Stepwise changes to a nanobody against a ferritin-like protein

The starting design was a nanobody of 117 residues, modelled with its three binding loops (CDR1, CDR2 and CDR3) and part of its framework against a largely helical face of a ferritin-like domain-containing protein from Pseudomonadota. The structures and binding effects described here all came from computation, not from experiment.

Target sequence: MPESMLRRVLRYRSHYFLAKGIHANTVAAEFLEHSNEELLHVDWLAARIVQLGGEPDFSPQGVIERGQSVFGTAQNLYEMIKENLIEERVAIDHYKELLLFIGDDDPTSSALIQNILQTEEEHADELASLLWGLPEQHN

Starting nanobody sequence: QVQLQESGGGLVQPGGSLRLSCAASGFTFSSYSMRWYRQAPGEEREFVAFISRRGTRTNYADSVKGRFTISRDNGKNTLYLQMNSLKPEDTAVYFCVAGRYDEPESWGQGTQVTVSS

Structure prediction before any mutation:
């Protein structure tokens, strides 16, 4: 989980600078805000893992390899929004599965994941709204 | 069944103000993000403003930023758009839109805003 969250932090941050470079300031601001919130969620989850006696996984190798793949995919603003929305939907599904796994056994972790999930759903709503406002792009 | 009813449109002079309302029913209003869109004659529909489910996050099209304010009252199931410093370019039909990332958007019927001297 923390490794995949860090990939989202970096993807949003990269797309923030790319969107700024093409003067898409409204979308760039969304990407930066989403990146910062993802980083906050990384910290929340890592802190909880340590409280439970675990060790959070911040392996940089997986993040770097995935980042190279993302770089070759997103070529314009529409594609950047679409890629982030896809990643948000994947994350939402993973958090829902994690909530089912936790069940009633750990209410503190369940509450933490529910708060993260609410934010991810809001991110997905925002990206979907931005995508609706843009014309489709030729690949 | 989702129902969205806009009101508050009308004729206003440049520099004037209007407040649009959208009454929502038939769904859990607080579980949906809300948007305003507008469409001028012969043009595509254009994003105007967005507000998150809990009202904590907002976004605006560059053309209206600083002049328009979106808000919501989840206790009254109502979405608002305060439009200040109106310009002739703001003339359009304004639509209230309810959405979630995982559902098709639901649109209101629209309310006409005309900015003319």
């Amino acid at each position: 989980m923390p490794e995949s969250m860090l990939r989202r932090v970096l993807r949003y941050r990269s797309h923030y600078f790319l969107a700024k470079g093409i003067h898409a300031n409204t979308v760039a601001a969304e990407f930066l805000e989403h990146s910062n919130e993802e980083l906050l969620h990384v910290d929340w989850l890592a802190a909880r893992i340590v409280q439970l006696g675990g060790e959070p996984d911040f392996s940089p190798q997986g993040v770097i390899e995935r980042g190279q793949s993302v770089f070759g995919t997103a070529q314009n603003l529409y594609e950047m929004i679409k890629e982030n929305l896809i990643e948000e939907r994947v994350a939402i599904d993973h958090y829902k599965e994690l909530l089912l796994f936790i069940g009633d056994d750990d209410p503190t972790s369940s509450a933490l994941i529910q708060n993260i999930l609410q934010t991810e759903e809001e991110h997905a709503d925002e990206l979907a709204s931005l995508l609706w406002g843009l014309p489709e792009q030729h690949n | 069944q989702v129902q969205l009813q806009e009101s508050g449109g009308g004729l206003v002079q440049p520099g004037g103000s209007l407040r649009l309302s959208c009454a929502a029913s038939g769904f859990t209003f607080s579980s949906y993000s809300m948007r305003w869109y507008r469409q001028a004659p012969g043009e595509e529909r254009e994003f105007v403003a967005f507000i998150s489910r809990r009202g904590t996050r907002t976004n605006y099209a560059d053309s209206v930023k600083g002049r328009f304010t979106i808000s919501r009252d989840n206790g009254k199931n109502t979405l608002y758009l305060q439009m200040n410093s109106l310009k002739p370019e703001d003339t359009a039909v304004y639509f209230c839109v309810a959405g979630r990332y995982d559902e098709p958007e639901s649109w209101g019927q629209g309310t006409q805003v005309t900015v003319s001297s």

Residues are numbered sequentially along each chain, not by an antibody scheme. The target offered an acidic surface, where binder R53 formed salt bridges with target E121 and D125, binder R54 with target E122, and binder R57 with target E30, E33, E37 and E126. Binder S33, R35, F50 and Y101 gathered around target D125. Each step began from the working design, the best one so far, and was judged against it.

Predicted affinity for the target after the first step, R53H with Y101N, was greatly reduced. In CDR2, R53 had paired with target E121 and D125, while Y101 in CDR3 had lain against target R89, I92, E121, A124 and D125. Histidine is mostly uncharged and asparagine has no ring, so both charge pairing and packing may have suffered. The variant could not be placed reliably, and the pair was dropped.

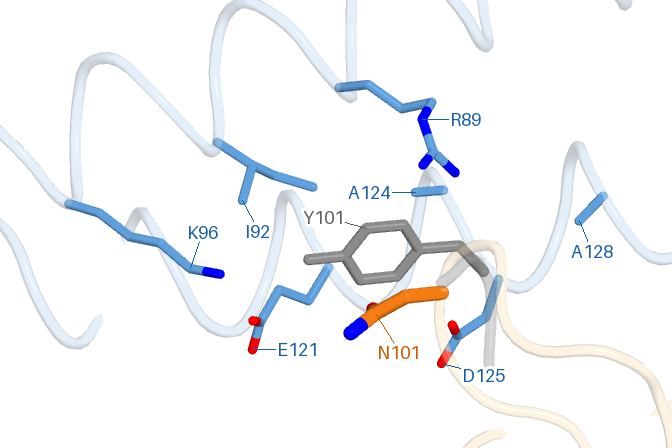
Y101N laid onto the earlier pose near target R89, I92 and D125, with the old side chain gray, the new one orange and target residues blue. Here and below, any dashes link polar atoms that lie close in one sampled model; the description keeps to bonds found in a majority of the models.

S33K, within CDR1 of the binder, was predicted to strongly disfavor binding. The small serine had rested against target D125. Lysine might seem a natural partner for an aspartate, but no dependable pose emerged, perhaps because the site had too little room for a long side chain. Serine stayed.

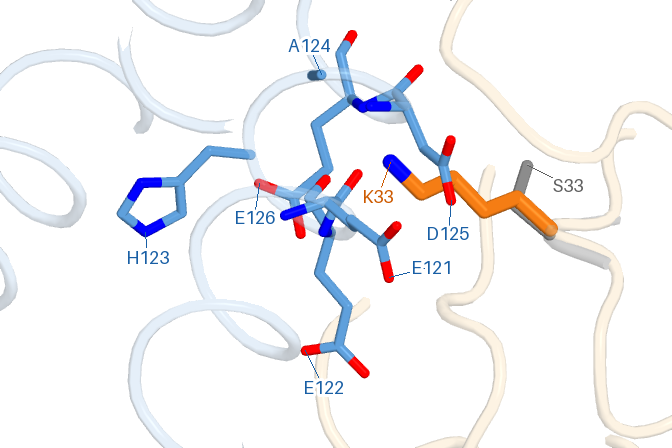
S33K laid onto the earlier pose beside target E122, D125 and E126.

Combining S33G with R57K probably gave a worse binder, by the computed comparison. Glycine removed the side chain that had touched target D125. At position 57 in CDR2, lysine kept the charge but lacked arginine's broad guanidinium group, which can bridge several carboxylates. With the pose uncertain, neither replacement could be singled out, and neither was kept.

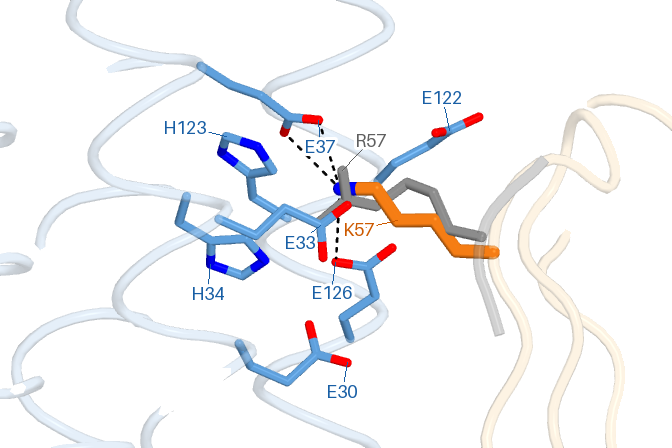
R57K among target E30, E33, E37 and E126.

R57G in the binder was predicted to weaken binding greatly. The arginine had reached target E30, E33, E37 and E126 and hydrogen-bonded to target H34. Glycine offers neither charge nor reach, and the model found no convincing placement. This lone replacement, which was discarded, suggested that R57 anchored the binder to the glutamate cluster.

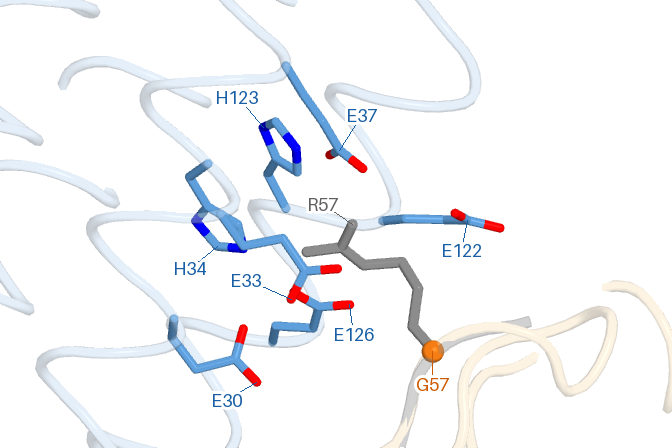
R57G laid onto the earlier pose, facing target E30, E33, H34, E37 and E126.

Modelled affinity after S33D and F50L together fell sharply. Aspartate brought a negative charge to a position touching target D125, and leucine replaced the CDR2 ring that had covered target D125, E126 and S129. Repulsion and poorer packing were both plausible, but there was no trustworthy pose to tell them apart. The working design stood.

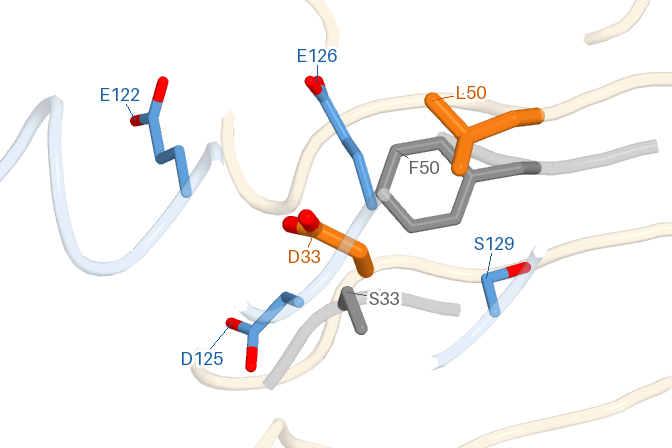
F50L and S33D near target E122, D125, E126 and S129.

S52N, in CDR2, had an essentially neutral influence on predicted binding. Serine had only grazed target E122 and E126, whereas asparagine hydrogen-bonded to E122. Elsewhere, hydrogen bonds disappeared between binder R35 and the target D125 backbone, binder R57 and target H34, and binder D62 and target T26. These losses may have offset the gain, and the replacement was not adopted.

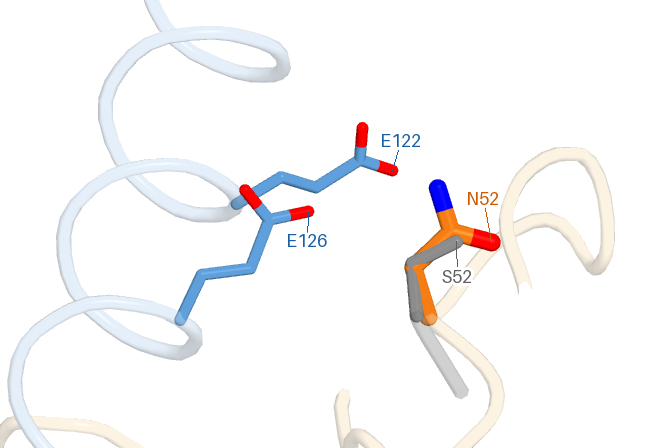
S52N beside target E122 and E126.

R57N with Y101V was computed to be a much worse binder. Asparagine is too short and too neutral to reproduce arginine's salt bridges with the target glutamates, and valine cannot span the patch from target I92 to D125 as tyrosine had. The variant had no reliable pose and was set aside, with the share of each replacement unknown.

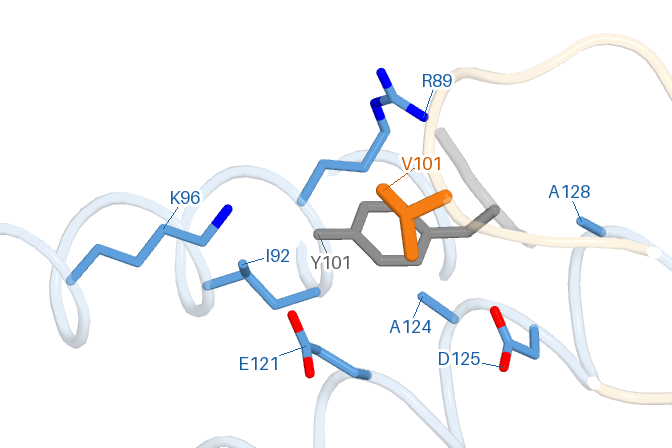
Y101V laid onto the earlier pose near target R89, I92, E121 and D125.

R54N and E105N in the binder were together predicted to strengthen binding. In CDR2, R54 had hydrogen-bonded to target Q118 and paired with target E122, and asparagine only brushed them. In CDR3, N105 lay against target W132 as the glutamate had. Binder R57 gained a salt bridge to target E122 while losing its bond to H34, and binder R35 exchanged its hydrogen bond to target S129 for packing on W132.

Removing a negative charge near an acidic target may have helped, as may leaving E122 free for R57, but neither replacement was tested alone. Both entered the working design.

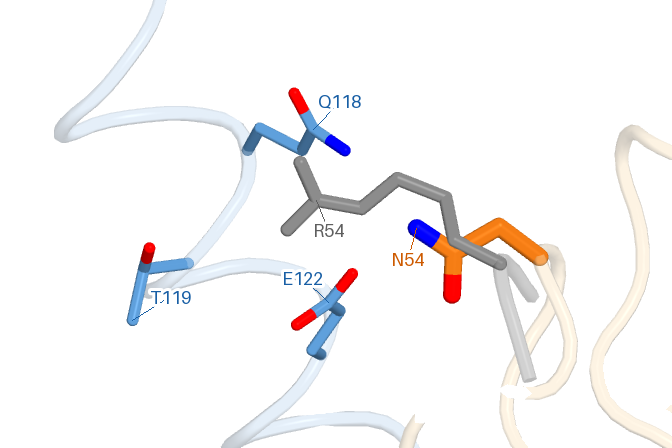
R54N next to target Q118, T119 and E122.

Predicted affinity after R57K and Y101F was much lower. In the new working design, R57 paired with target E33, E37, E122 and E126, and Y101 hydrogen-bonded to target E121. Both replacements looked conservative, yet lysine has fewer hydrogen-bond donors than arginine and phenylalanine lacks the tyrosine hydroxyl. Either loss could have mattered. The pose was unresolved, and the pair was rejected.

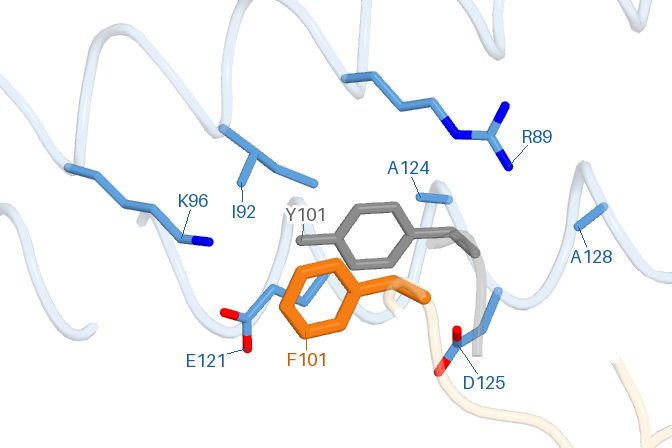
Y101F near target R89, I92, E121 and D125.

S33D, now made alone in CDR1, was expected to strongly disfavor binding. Serine had still touched target D125, and the aspartate variant could not be positioned with confidence. Like charges probably clashed, though the result with lysine suggested that size mattered too. This replacement was thus damaging without F50L, and serine remained.

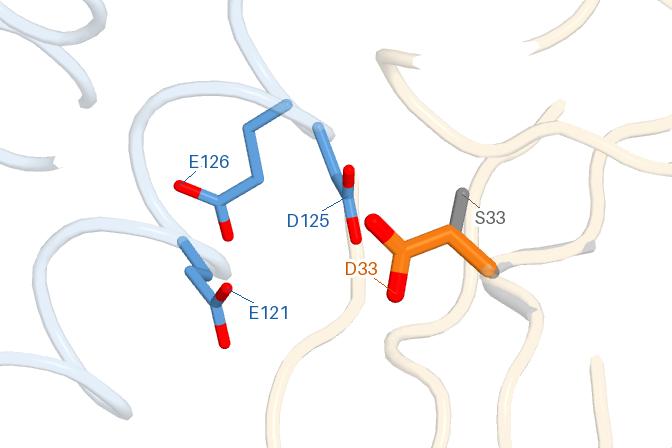
S33D laid onto the earlier pose near target E121, D125 and E126.

R53W probably made a worse binder, according to the model. Tryptophan packed against target Q118 and E122 and hydrogen-bonded to E122, but the arginine's salt bridges to target E121 and D125 were gone. On this acidic stretch, charge pairing seemed worth more than added bulk, so arginine was retained.

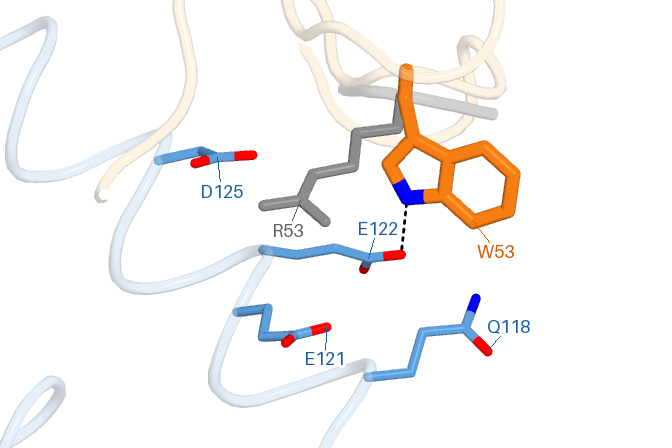
R53W near target Q118, E121, E122 and D125.

Y101L in the binder was predicted to weaken binding severely. Tyrosine had packed against target I92, E121, A124 and D125, with backbone hydrogen bonds to target R89 and D125 and a further bond to E121. Leucine is hydrophobic but has neither a flat ring nor a hydroxyl, and it yielded no credible pose. Greasiness alone was apparently not enough, and Y101 stayed.

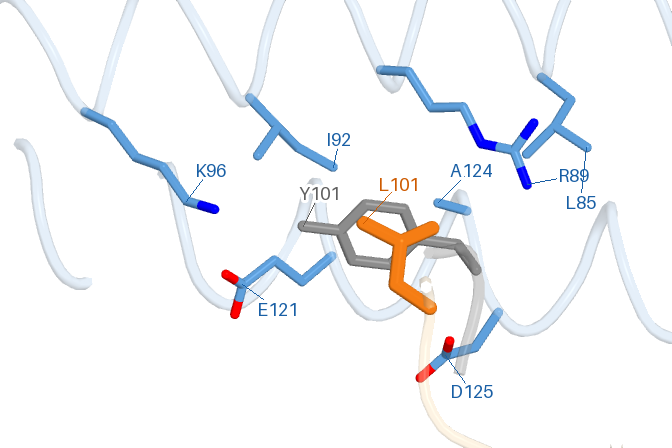
Y101L near target R89, I92, E121, A124 and D125.

Computed affinity after R100P dropped steeply. This CDR3 arginine had made only glancing contact with target D125 and W132, so its contacts did not explain the result, and the variant's placement was uncertain. Proline restricts the backbone and may have distorted the loop carrying Y101, while also removing a positive charge. It was not carried forward.

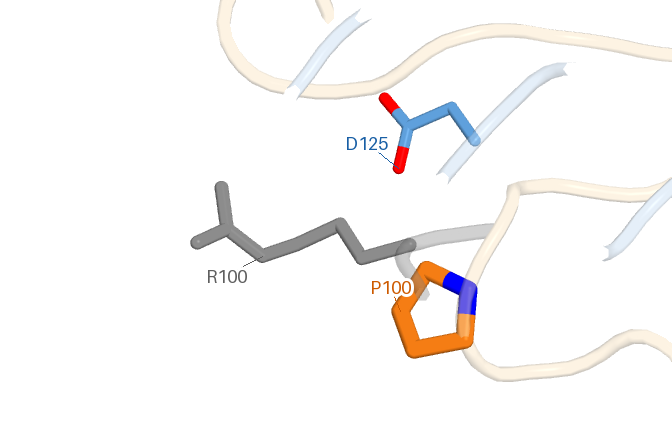
R100P laid onto the earlier pose near target D125.

R35Q and R53G, in CDR1 and CDR2, were together predicted to disfavor binding. R35 had hydrogen-bonded to the target D125 backbone and packed against target S129 and W132. Glutamine engaged only S129, and glycine gave up the salt bridges of R53. Binder N59 also lost its bond to target E30. New contacts from binder Y37 to target G133 and binder W107 to target W132 apparently could not make up for these losses, and both arginines were kept.

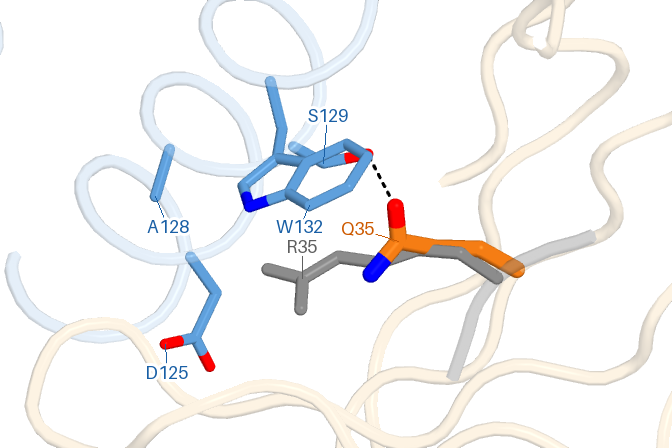
R35Q near target D125, A128, S129 and W132.

D102E was probably a neutral change in the model. The CDR3 aspartate had no lasting target contact, and the longer glutamate brought its charge near target E121 and D125. Binder R53 lost its salt bridge to E121, while binder R35 regained a hydrogen bond to target S129 and stopped packing on W132. The unfavorable charge contact carried no clear cost, but with no gain the aspartate stayed.

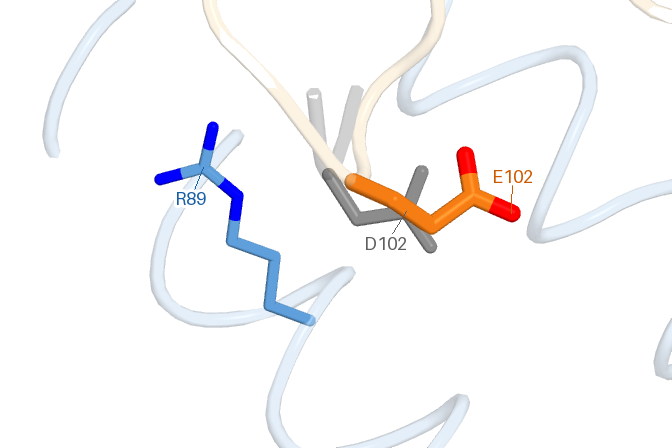
D102E shown with target R89.

N54D in the binder left predicted binding about as it was. Asparagine had scarcely reached target Q118 and E122, and aspartate put a like charge close to E122. Position 54 seemed peripheral enough to tolerate this, unlike position 33. The working design kept N54.

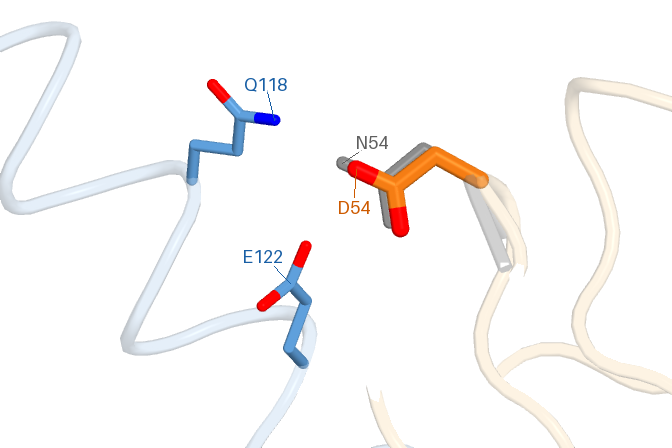
N54D beside target Q118 and E122.

Predicted affinity after R57K with N105Q was reduced. Glutamine packed against target W132 as asparagine had, and binder R35 recovered its bond to target S129. Lysine, however, only skimmed target E33 and E126, in place of arginine's salt bridges to E33, E37, E122 and E126. That made R57K the likelier cause, although it was not isolated. Neither replacement was adopted.

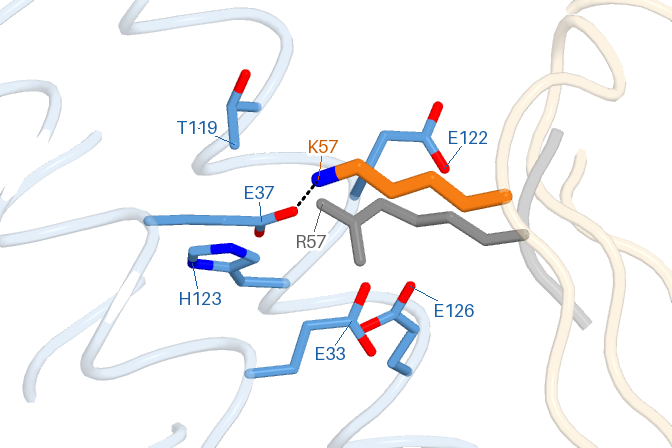
R57K near target E33, E37, E122 and E126.

N59S, within CDR2 of the binder, was predicted to favor binding. Asparagine had hydrogen-bonded to and packed against target E30, whereas the shorter serine bonded to target E126. Binder Y37 gained packing on target G133 and binder D62 on target T26, while binder R57 lost its salt bridge to E126 and binder R35 its packing on W132. The smaller residue may have let the framework settle closer to the target. Serine entered the working design.

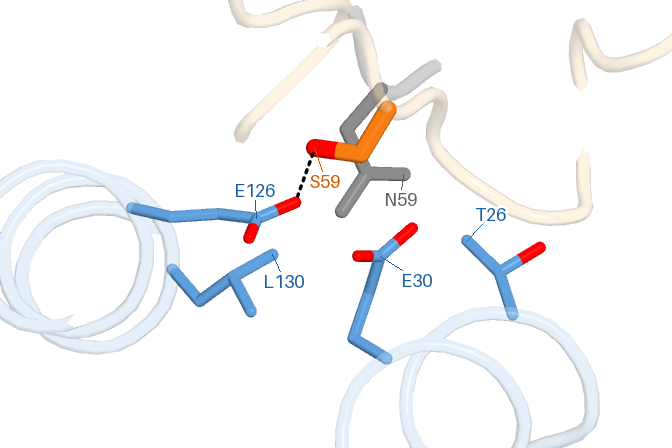
N59S among target T26, E30, E126 and L130.

The best design overall carried R54N, N59S and E105N. Its predicted binding was far better than that of the starting design, and its interface was modelled with moderate confidence.

Final nanobody sequence: QVQLQESGGGLVQPGGSLRLSCAASGFTFSSYSMRWYRQAPGEEREFVAFISRNGTRTSYADSVKGRFTISRDNGKNTLYLQMNSLKPEDTAVYFCVAGRYDEPNSWGQGTQVTVSS

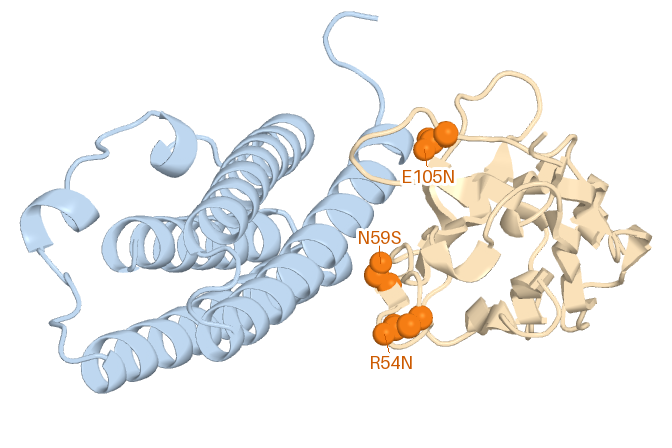
The final complex, with the target pale blue, the binder pale orange and the side chains that differ from the start as orange spheres.

Against this target, the predictions favored well-placed arginines and a tyrosine. Binder R57 paired with target E33, E37 and E122, and binder R53 with target D125. Binder Y101 covered the patch around target I92, E121 and A124 while making hydrogen bonds there. Every variant that altered one of these positions fared worse. Position 33 was best left as a small, neutral serine against target D125, and position 59 did better with serine, which bonded to target E126.

Binder R35 and F50 supported the contact around target D125 and S129, though each was changed only alongside another residue. Framework residues widened the footprint, with binder Y37, E44 and F47 along the target stretch from S129 to P135, and binder Y60 and D62 at target T26, but these went untested. Asparagines at positions 54 and 105 were favored as a pair, and the modest changes tried at 52, 54 and 102 made little difference.

The predictions argued against either charge at binder position 33, proline at 100, loss of the arginine at 53 or 57, and an aliphatic side chain at 101. They favored positive charge where it could reach the target's carboxylates without crowding, rather than as much positive charge as possible.